User: The target is D-glycero-alpha-D-manno-heptose-1,7-bisphosphate 7-phosphatase from Dermacoccus.

Target sequence: MSPDPSGRTHTRLPHPEAGAPYDVVLLDRDGTLNALAPGYRTPDDFALLPGAVDAVARLSAAGCAIVVVTNQQGLATGRLTWAQLSAVNARLIAEVEAAGGRIDDVRLCPHAADTCACRKPAPGLLSALFDDNPHVARERSVMVGDAATDAAAAAAAGVRFVRCEPTIGLAGVVDSLLDDETGTIPSRW

Starting minibinder: MTPKERLDELLEKFFSSPDAPRTFTAKEIDELEELKERFPDNPALRGSSRSLIYSFIRFAREKKAKQ

The predicted pose of the binder on its target:
């Protein structure tokens, strides 16, 4: 078998639960789940935003699959190690699980700008996820992020986008997502 | 050791300490690349851990190709 050239991982998401408003909710990490800060997040300086963990747990309880989609160019520069990233991801997942939720996958781009097809605003991370999971639908999915690059990646991948504004936070976005009984909330920047 | 056991050993190495991923040799990267496809059901290749390992290997091979 050939190695996967597309950035696919062949991770299989759970089938959407009956009644779930979305098949997949795609979440940016930095600025959506955890606080922004200069440099790169290591386990010692990784700080979850208020209400973020509980918001993810609410999405899990509603039956949505949850995928984190994150640019991590510190890996390309060597200023972030794979072990540090692994530890941050493990801490995030553990916090969400302790609250009764789950994160079904974490997709990352390790590249510097303009050197790949996966780094947001390119759609590669999103496209690869859906290619791996033909049982979930782009049109029943939504991406949530705090940056224009998230919105552009979602648009290019054919996925609706909702901006996570700092004053609303992920909790406020999830209120809107879960109030939408048909899973048809329109994209907004 | 069996190929299955070798995959277990490489994955255990990857997660064993903060510095372990940096210590992978080109041969170990090639072994991990091959073996992860032969044994896709390995418990350490589930969920986000799978995505992390795949991203690591892909990136490590890309850097090697540029040298």

All structures and binding outcomes here are computed predictions, not measurements.

Is the binder mutant with D19F, Y54D and S55F a gain, a loss or neutral?

Reply: A large predicted loss, with no reliable binding pose. In the starting design, our baseline, S55 on helix 3 rests against target W82 and L108, Y54 meets target T9, and D19 has no steady contact. Phenylalanine may crowd the serine's space, though no change is isolated.

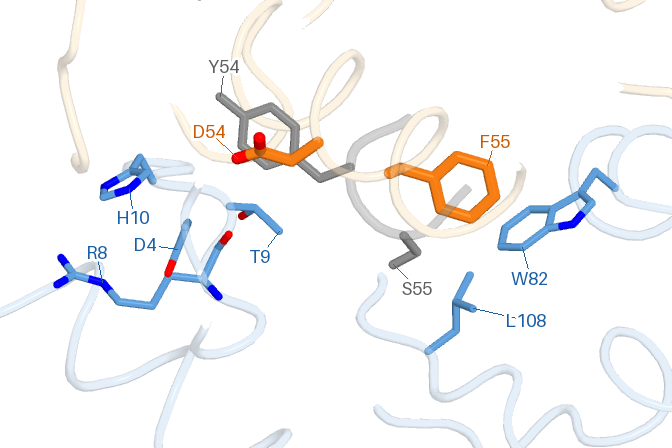
S55F and Y54D are overlaid on the baseline pose near target T9, W82 and L108, with old side chains gray, new ones orange and target residues blue. Dashes in these pictures mark polar contacts in a single prediction; the description keeps to bonds found in a majority of the models.

User: After R50K, S55E and R58H, does the binder attach better?

Reply: No, it is predicted to attach far less well and cannot be placed confidently. Baseline R50 hydrogen-bonds to the backbone of target T9, and R58 touches target G7. Those contacts may suffer, and glutamate at 55 would put a charge against the target's hydrophobic W82 and L108.

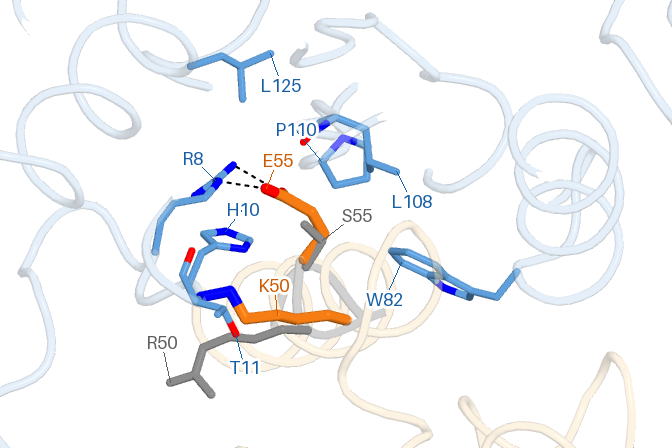
S55E and R50K are shown with target H10, T11, W82 and L108.

User: Verdict on E33Y, S51D and F59V?

Reply: Strongly detrimental in the prediction, leaving no credible pose. E33 has no steady contact, but S51 hydrogen-bonds to target D105 and R107, and F59 nestles among target L75, A76, W82, P110 and H111. Aspartate could repel target D105, while valine probably cannot span the ring's patch.

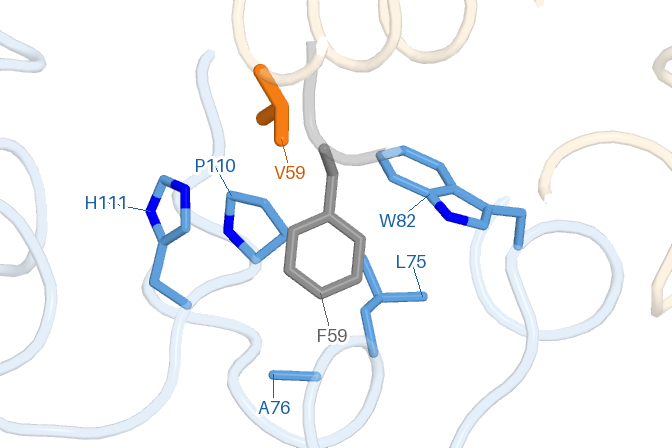
F59V is shown among target L75, A76, W82, P110 and H111.

User: What happens to affinity with K36M, E37K and S55T?

Reply: Predicted affinity rises sharply, and this becomes the baseline. T55 keeps the contacts with target W82 and L108 and adds P110, plausibly because its extra methyl fills a small gap. On helix 2, M36 stays off the target and K37 just grazes target G7.

Elsewhere, F15 gains contact with target S86, the G47 and S51 backbones hydrogen-bond to target T11, and R58 leaves target G7. The three changes share the credit.

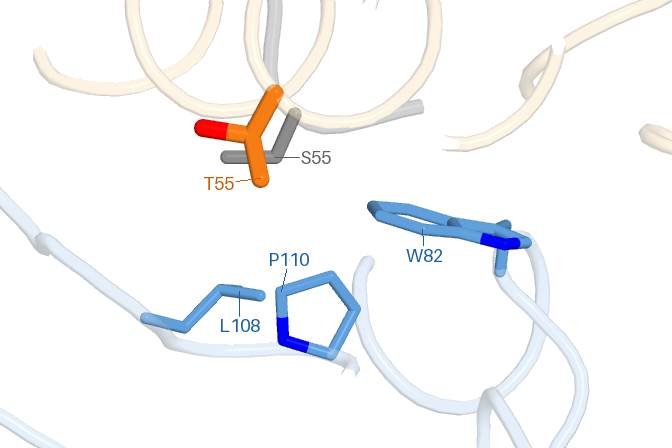
S55T is shown beside target W82, L108 and P110.

User: True or false: P21V, L52T and Y54R strengthen binding.

Reply: True, predicted binding improves, and all three join the baseline. T52 keeps target W82 and trades target S86 for L108. However, loop residue 21 now only brushes target W82, R54 gives up target T9, and the backbone hydrogen bonds to target T11 disappear. The contacts do not readily explain the gain.

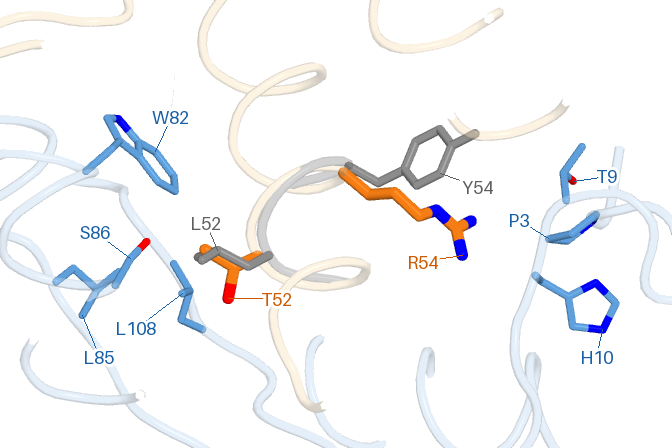
L52T and Y54R are shown with target T9, W82, S86 and L108.

User: Would S17I, S48Y and T55W make a stronger or weaker binder?

Reply: Much weaker by prediction, with no dependable pose. Baseline S17 skims target T81 and A83, S48 lies against target V106, and T55 fits among target W82, L108 and P110. Large aromatics probably overfill one or both of the latter two sites.

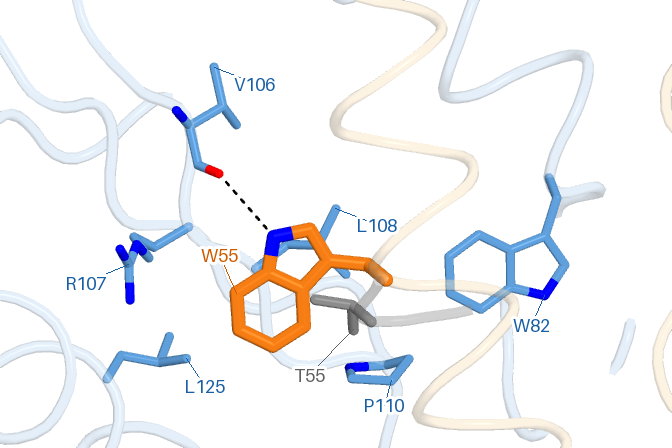
T55W is shown with target W82, L108 and P110.

User: Label R50L, T55I and F56E as gain, loss or neutral.

Reply: A large predicted loss, without a convincing complex. In the baseline, R50 touches target T11, and both T55 and F56 lean on target W82. Glutamate would replace aromatic packing with a charge, and isoleucine may be too big at 55.

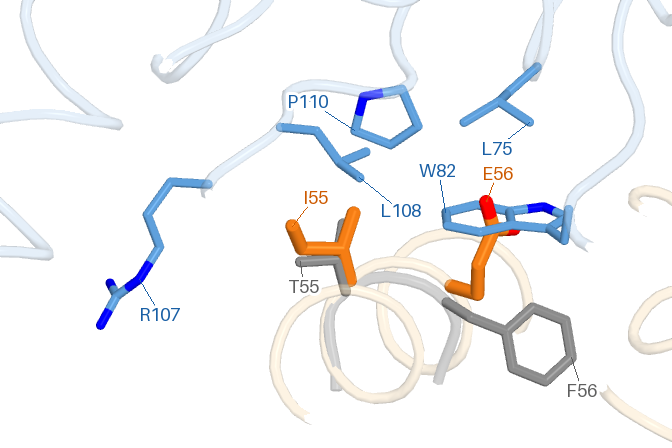
T55I and F56E are overlaid on the baseline pose near target W82, L108 and P110.

User: Does the binder attach better after P18T, K37E and T52L?

Reply: No, predicted binding is about as before, so the baseline stays. L52 retains target W82 and L108 and adds S86, while T18 and E37 make only glancing contacts. Position 52 appears to accept either threonine or leucine.

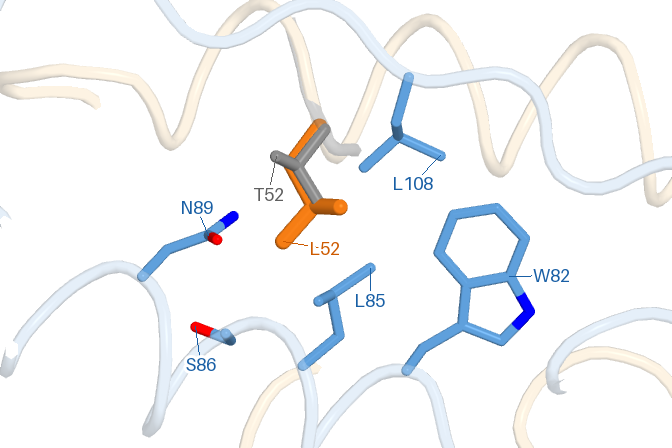
T52L is shown beside target W82, S86 and L108.

User: What is the verdict on P18K, K37Q and E62D?

Reply: Neutral as modelled, and nothing is carried forward. Residue 18 still grazes target T81. The shorter D62 loses the hydrogen bond to target H111, while Q37 reaches target T9, and G47 and S51 regain hydrogen bonds to target T11. These effects may cancel.

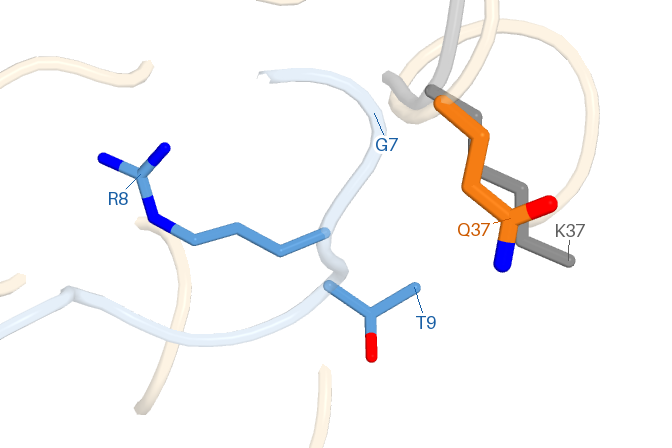
K37Q is shown near target G7, R8 and T9.

User: How does affinity respond to F14H, R54K and F59A?

Reply: Predicted affinity falls steeply. F59 covers target A76, W82, P110 and H111, whereas alanine scarcely reaches W82. On helix 1, F14 also packs against target W82, but histidine makes only faint contacts. Neither residue at 54 holds the target, so lost aromatic packing is the likely cause.

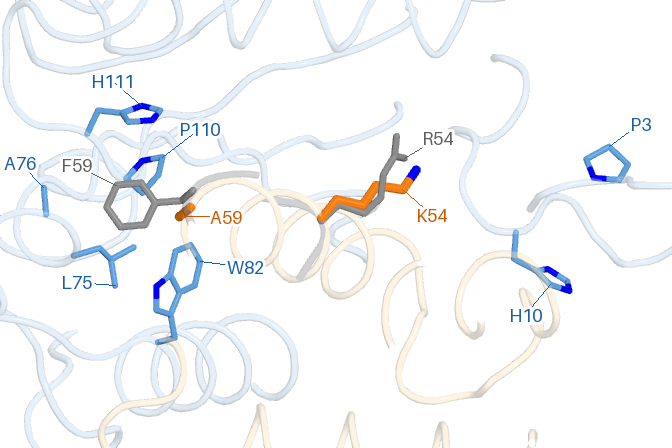
F59A and R54K are shown with target A76, W82, P110 and H111.

User: True or false: F15Y, K37E and E62K improve binding.

Reply: False; predicted binding gets weaker. Y15 touches target S86 as phenylalanine does, and residue 37 has no steady contact either way. K62 loses the hydrogen bond to target H111. The neutral mutant with D62 loses it too, so charge reversal or the other changes may contribute.

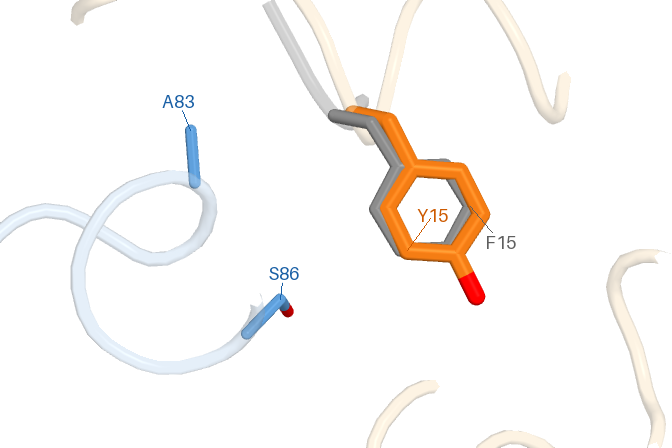
F15Y is shown beside target A83 and S86.

User: Stronger or weaker with S16L, S51T and F56I?

Reply: Far weaker in the prediction, and no trustworthy pose emerges. Baseline S16 only brushes target A83, but S51 hydrogen-bonds to target D105 and F56 rests on target W82. Threonine keeps a hydroxyl, yet its branch may crowd that bond, and isoleucine lacks the ring's flat face.

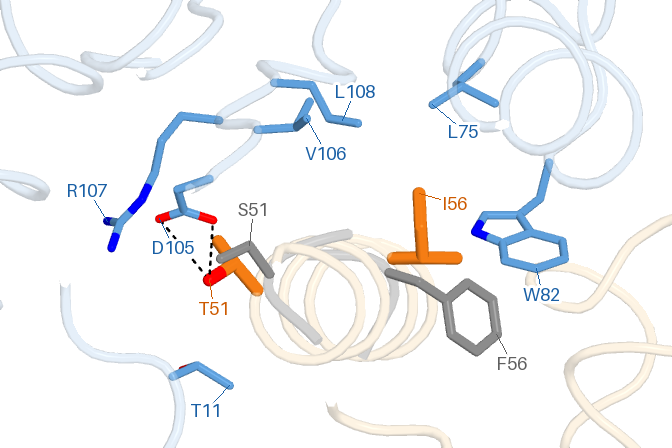
S51T and F56I are shown with target W82, D105 and R107.

User: Gain, loss or neutral for S51Y, R54K and E62F?

Reply: A large computed loss, with a shifted pose. Y51 exchanges the hydrogen bond to target D105 for one to the backbone of target D104, and lies against target I93 and D104 to V106. F62 loses target H111, and residue 54 remains unengaged.

Other contacts rearrange, with F59 leaving target A76 and S49 bonding to target S86. The bulky tyrosine may push helix 3 out of place despite its new contacts.

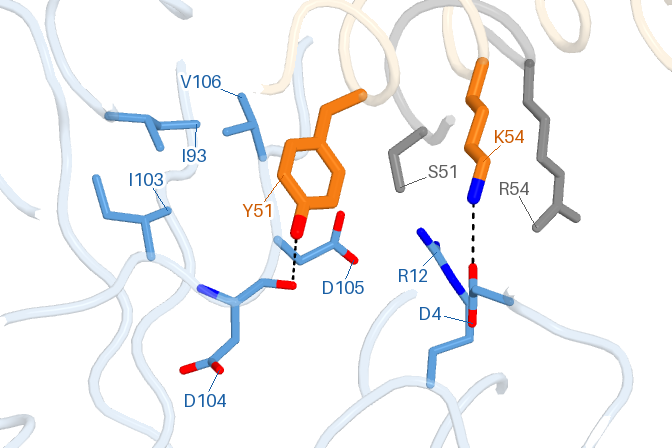
S51Y and R54K are shown with target I93, D104, D105 and V106.

User: With S48G, R50A and T52M, does it attach better?

Reply: No, it is expected to attach about as before, and the baseline stands. M52 adds target L85 and S86 to W82 and L108, and R46 gains a salt bridge to target E97. That may offset G48 and A50, which reduce the packing on target V106 and T11 to light touches in those regions.

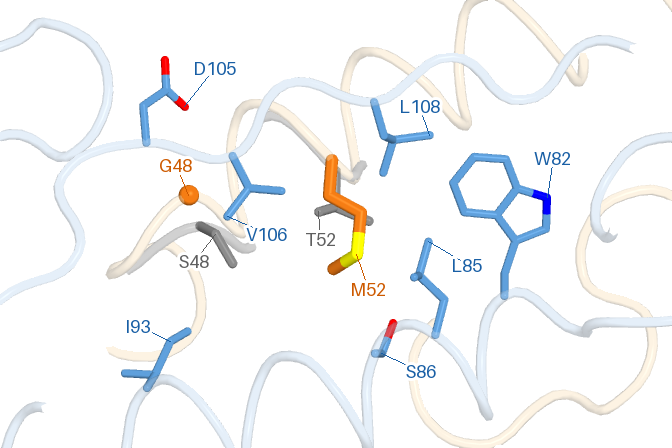
T52M and S48G are shown with target W82, L85, S86, V106 and L108.

User: Your verdict on R54K, F56Q and F59P?

Reply: Predicted to be severely detrimental, with no settled pose. R54 has no steady contact to lose, but two rings that press on target W82 are removed. Glutamine is polar, and proline probably distorts helix 3 as well.

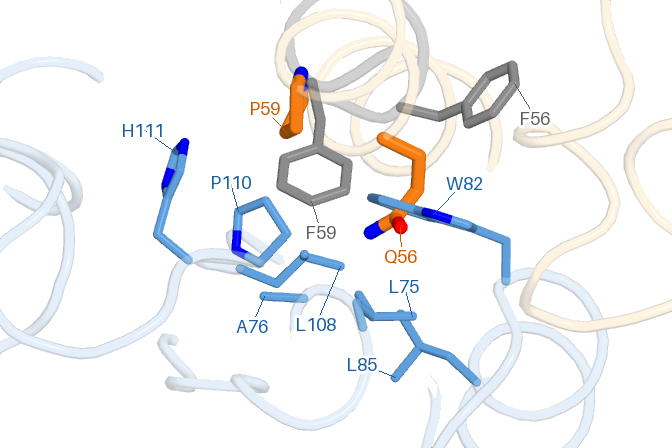
F59P and F56Q are overlaid on the baseline pose near target A76, W82, P110 and H111.

User: What do K37E, S51W and F59S do to affinity?

Reply: Computed affinity drops sharply, and the binder's placement becomes uncertain. Tryptophan removes the hydroxyl that bonds to target D105, and serine removes the ring covering target A76, W82, P110 and H111. K37E also occurs in a neutral mutant, making it the least likely cause.

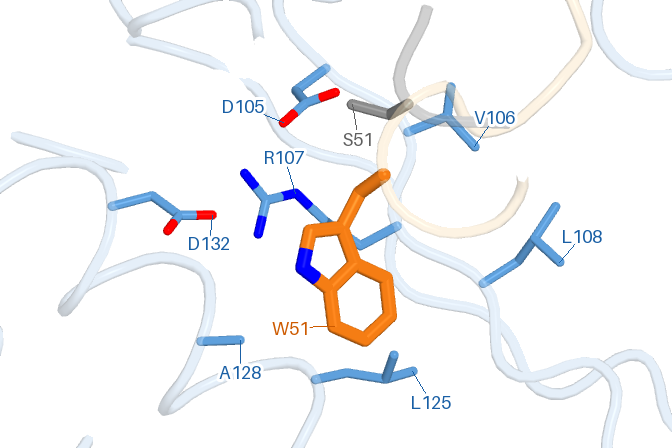
S51W is shown near target D105, V106, R107 and L108.

User: Which design is best overall, and what does this target want?

Reply: The best carries P21V, K36M, E37K, L52T, Y54R and S55T. It is predicted to bind far better than the start, with a confidently modelled interface.

Final sequence: MTPKERLDELLEKFFSSPDAVRTFTAKEIDELEELMKRFPDNPALRGSSRSTIRTFIRFAREKKAKQ

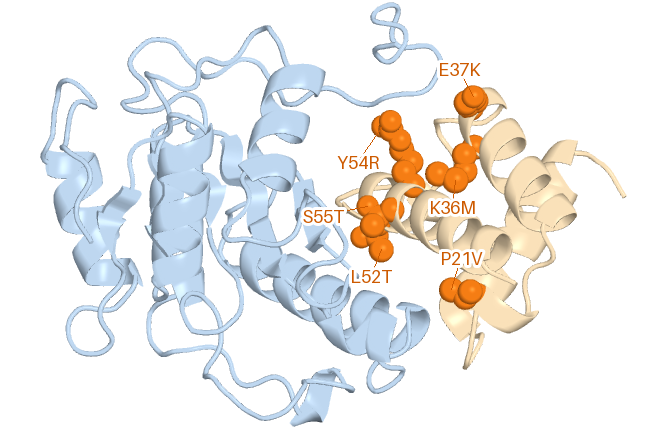
The final complex shows the target in pale blue and the binder in pale orange, with side chains that differ from the start as orange spheres.

The predictions favor hydrophobic packing around target W82, through binder F14, F56 and F59, with F59 also covering target A76, P110 and H111. Every mutant replacing one of these rings fares far worse, though always with accompanying changes.

They also favor two small residues on helix 3: threonine at 55, against target W82, L108 and P110, and serine at 51, hydrogen-bonded to target D105. Position 52 is more forgiving, accepting threonine, leucine or methionine beside target W82 and L108. Glutamate at 62 reaches target H111, although that bond appears dispensable in some settings.

The changes to avoid, by these predictions, are removing those three rings, replacing S51, putting a charged or bulkier side chain at 55, and probably putting lysine or phenylalanine at 62.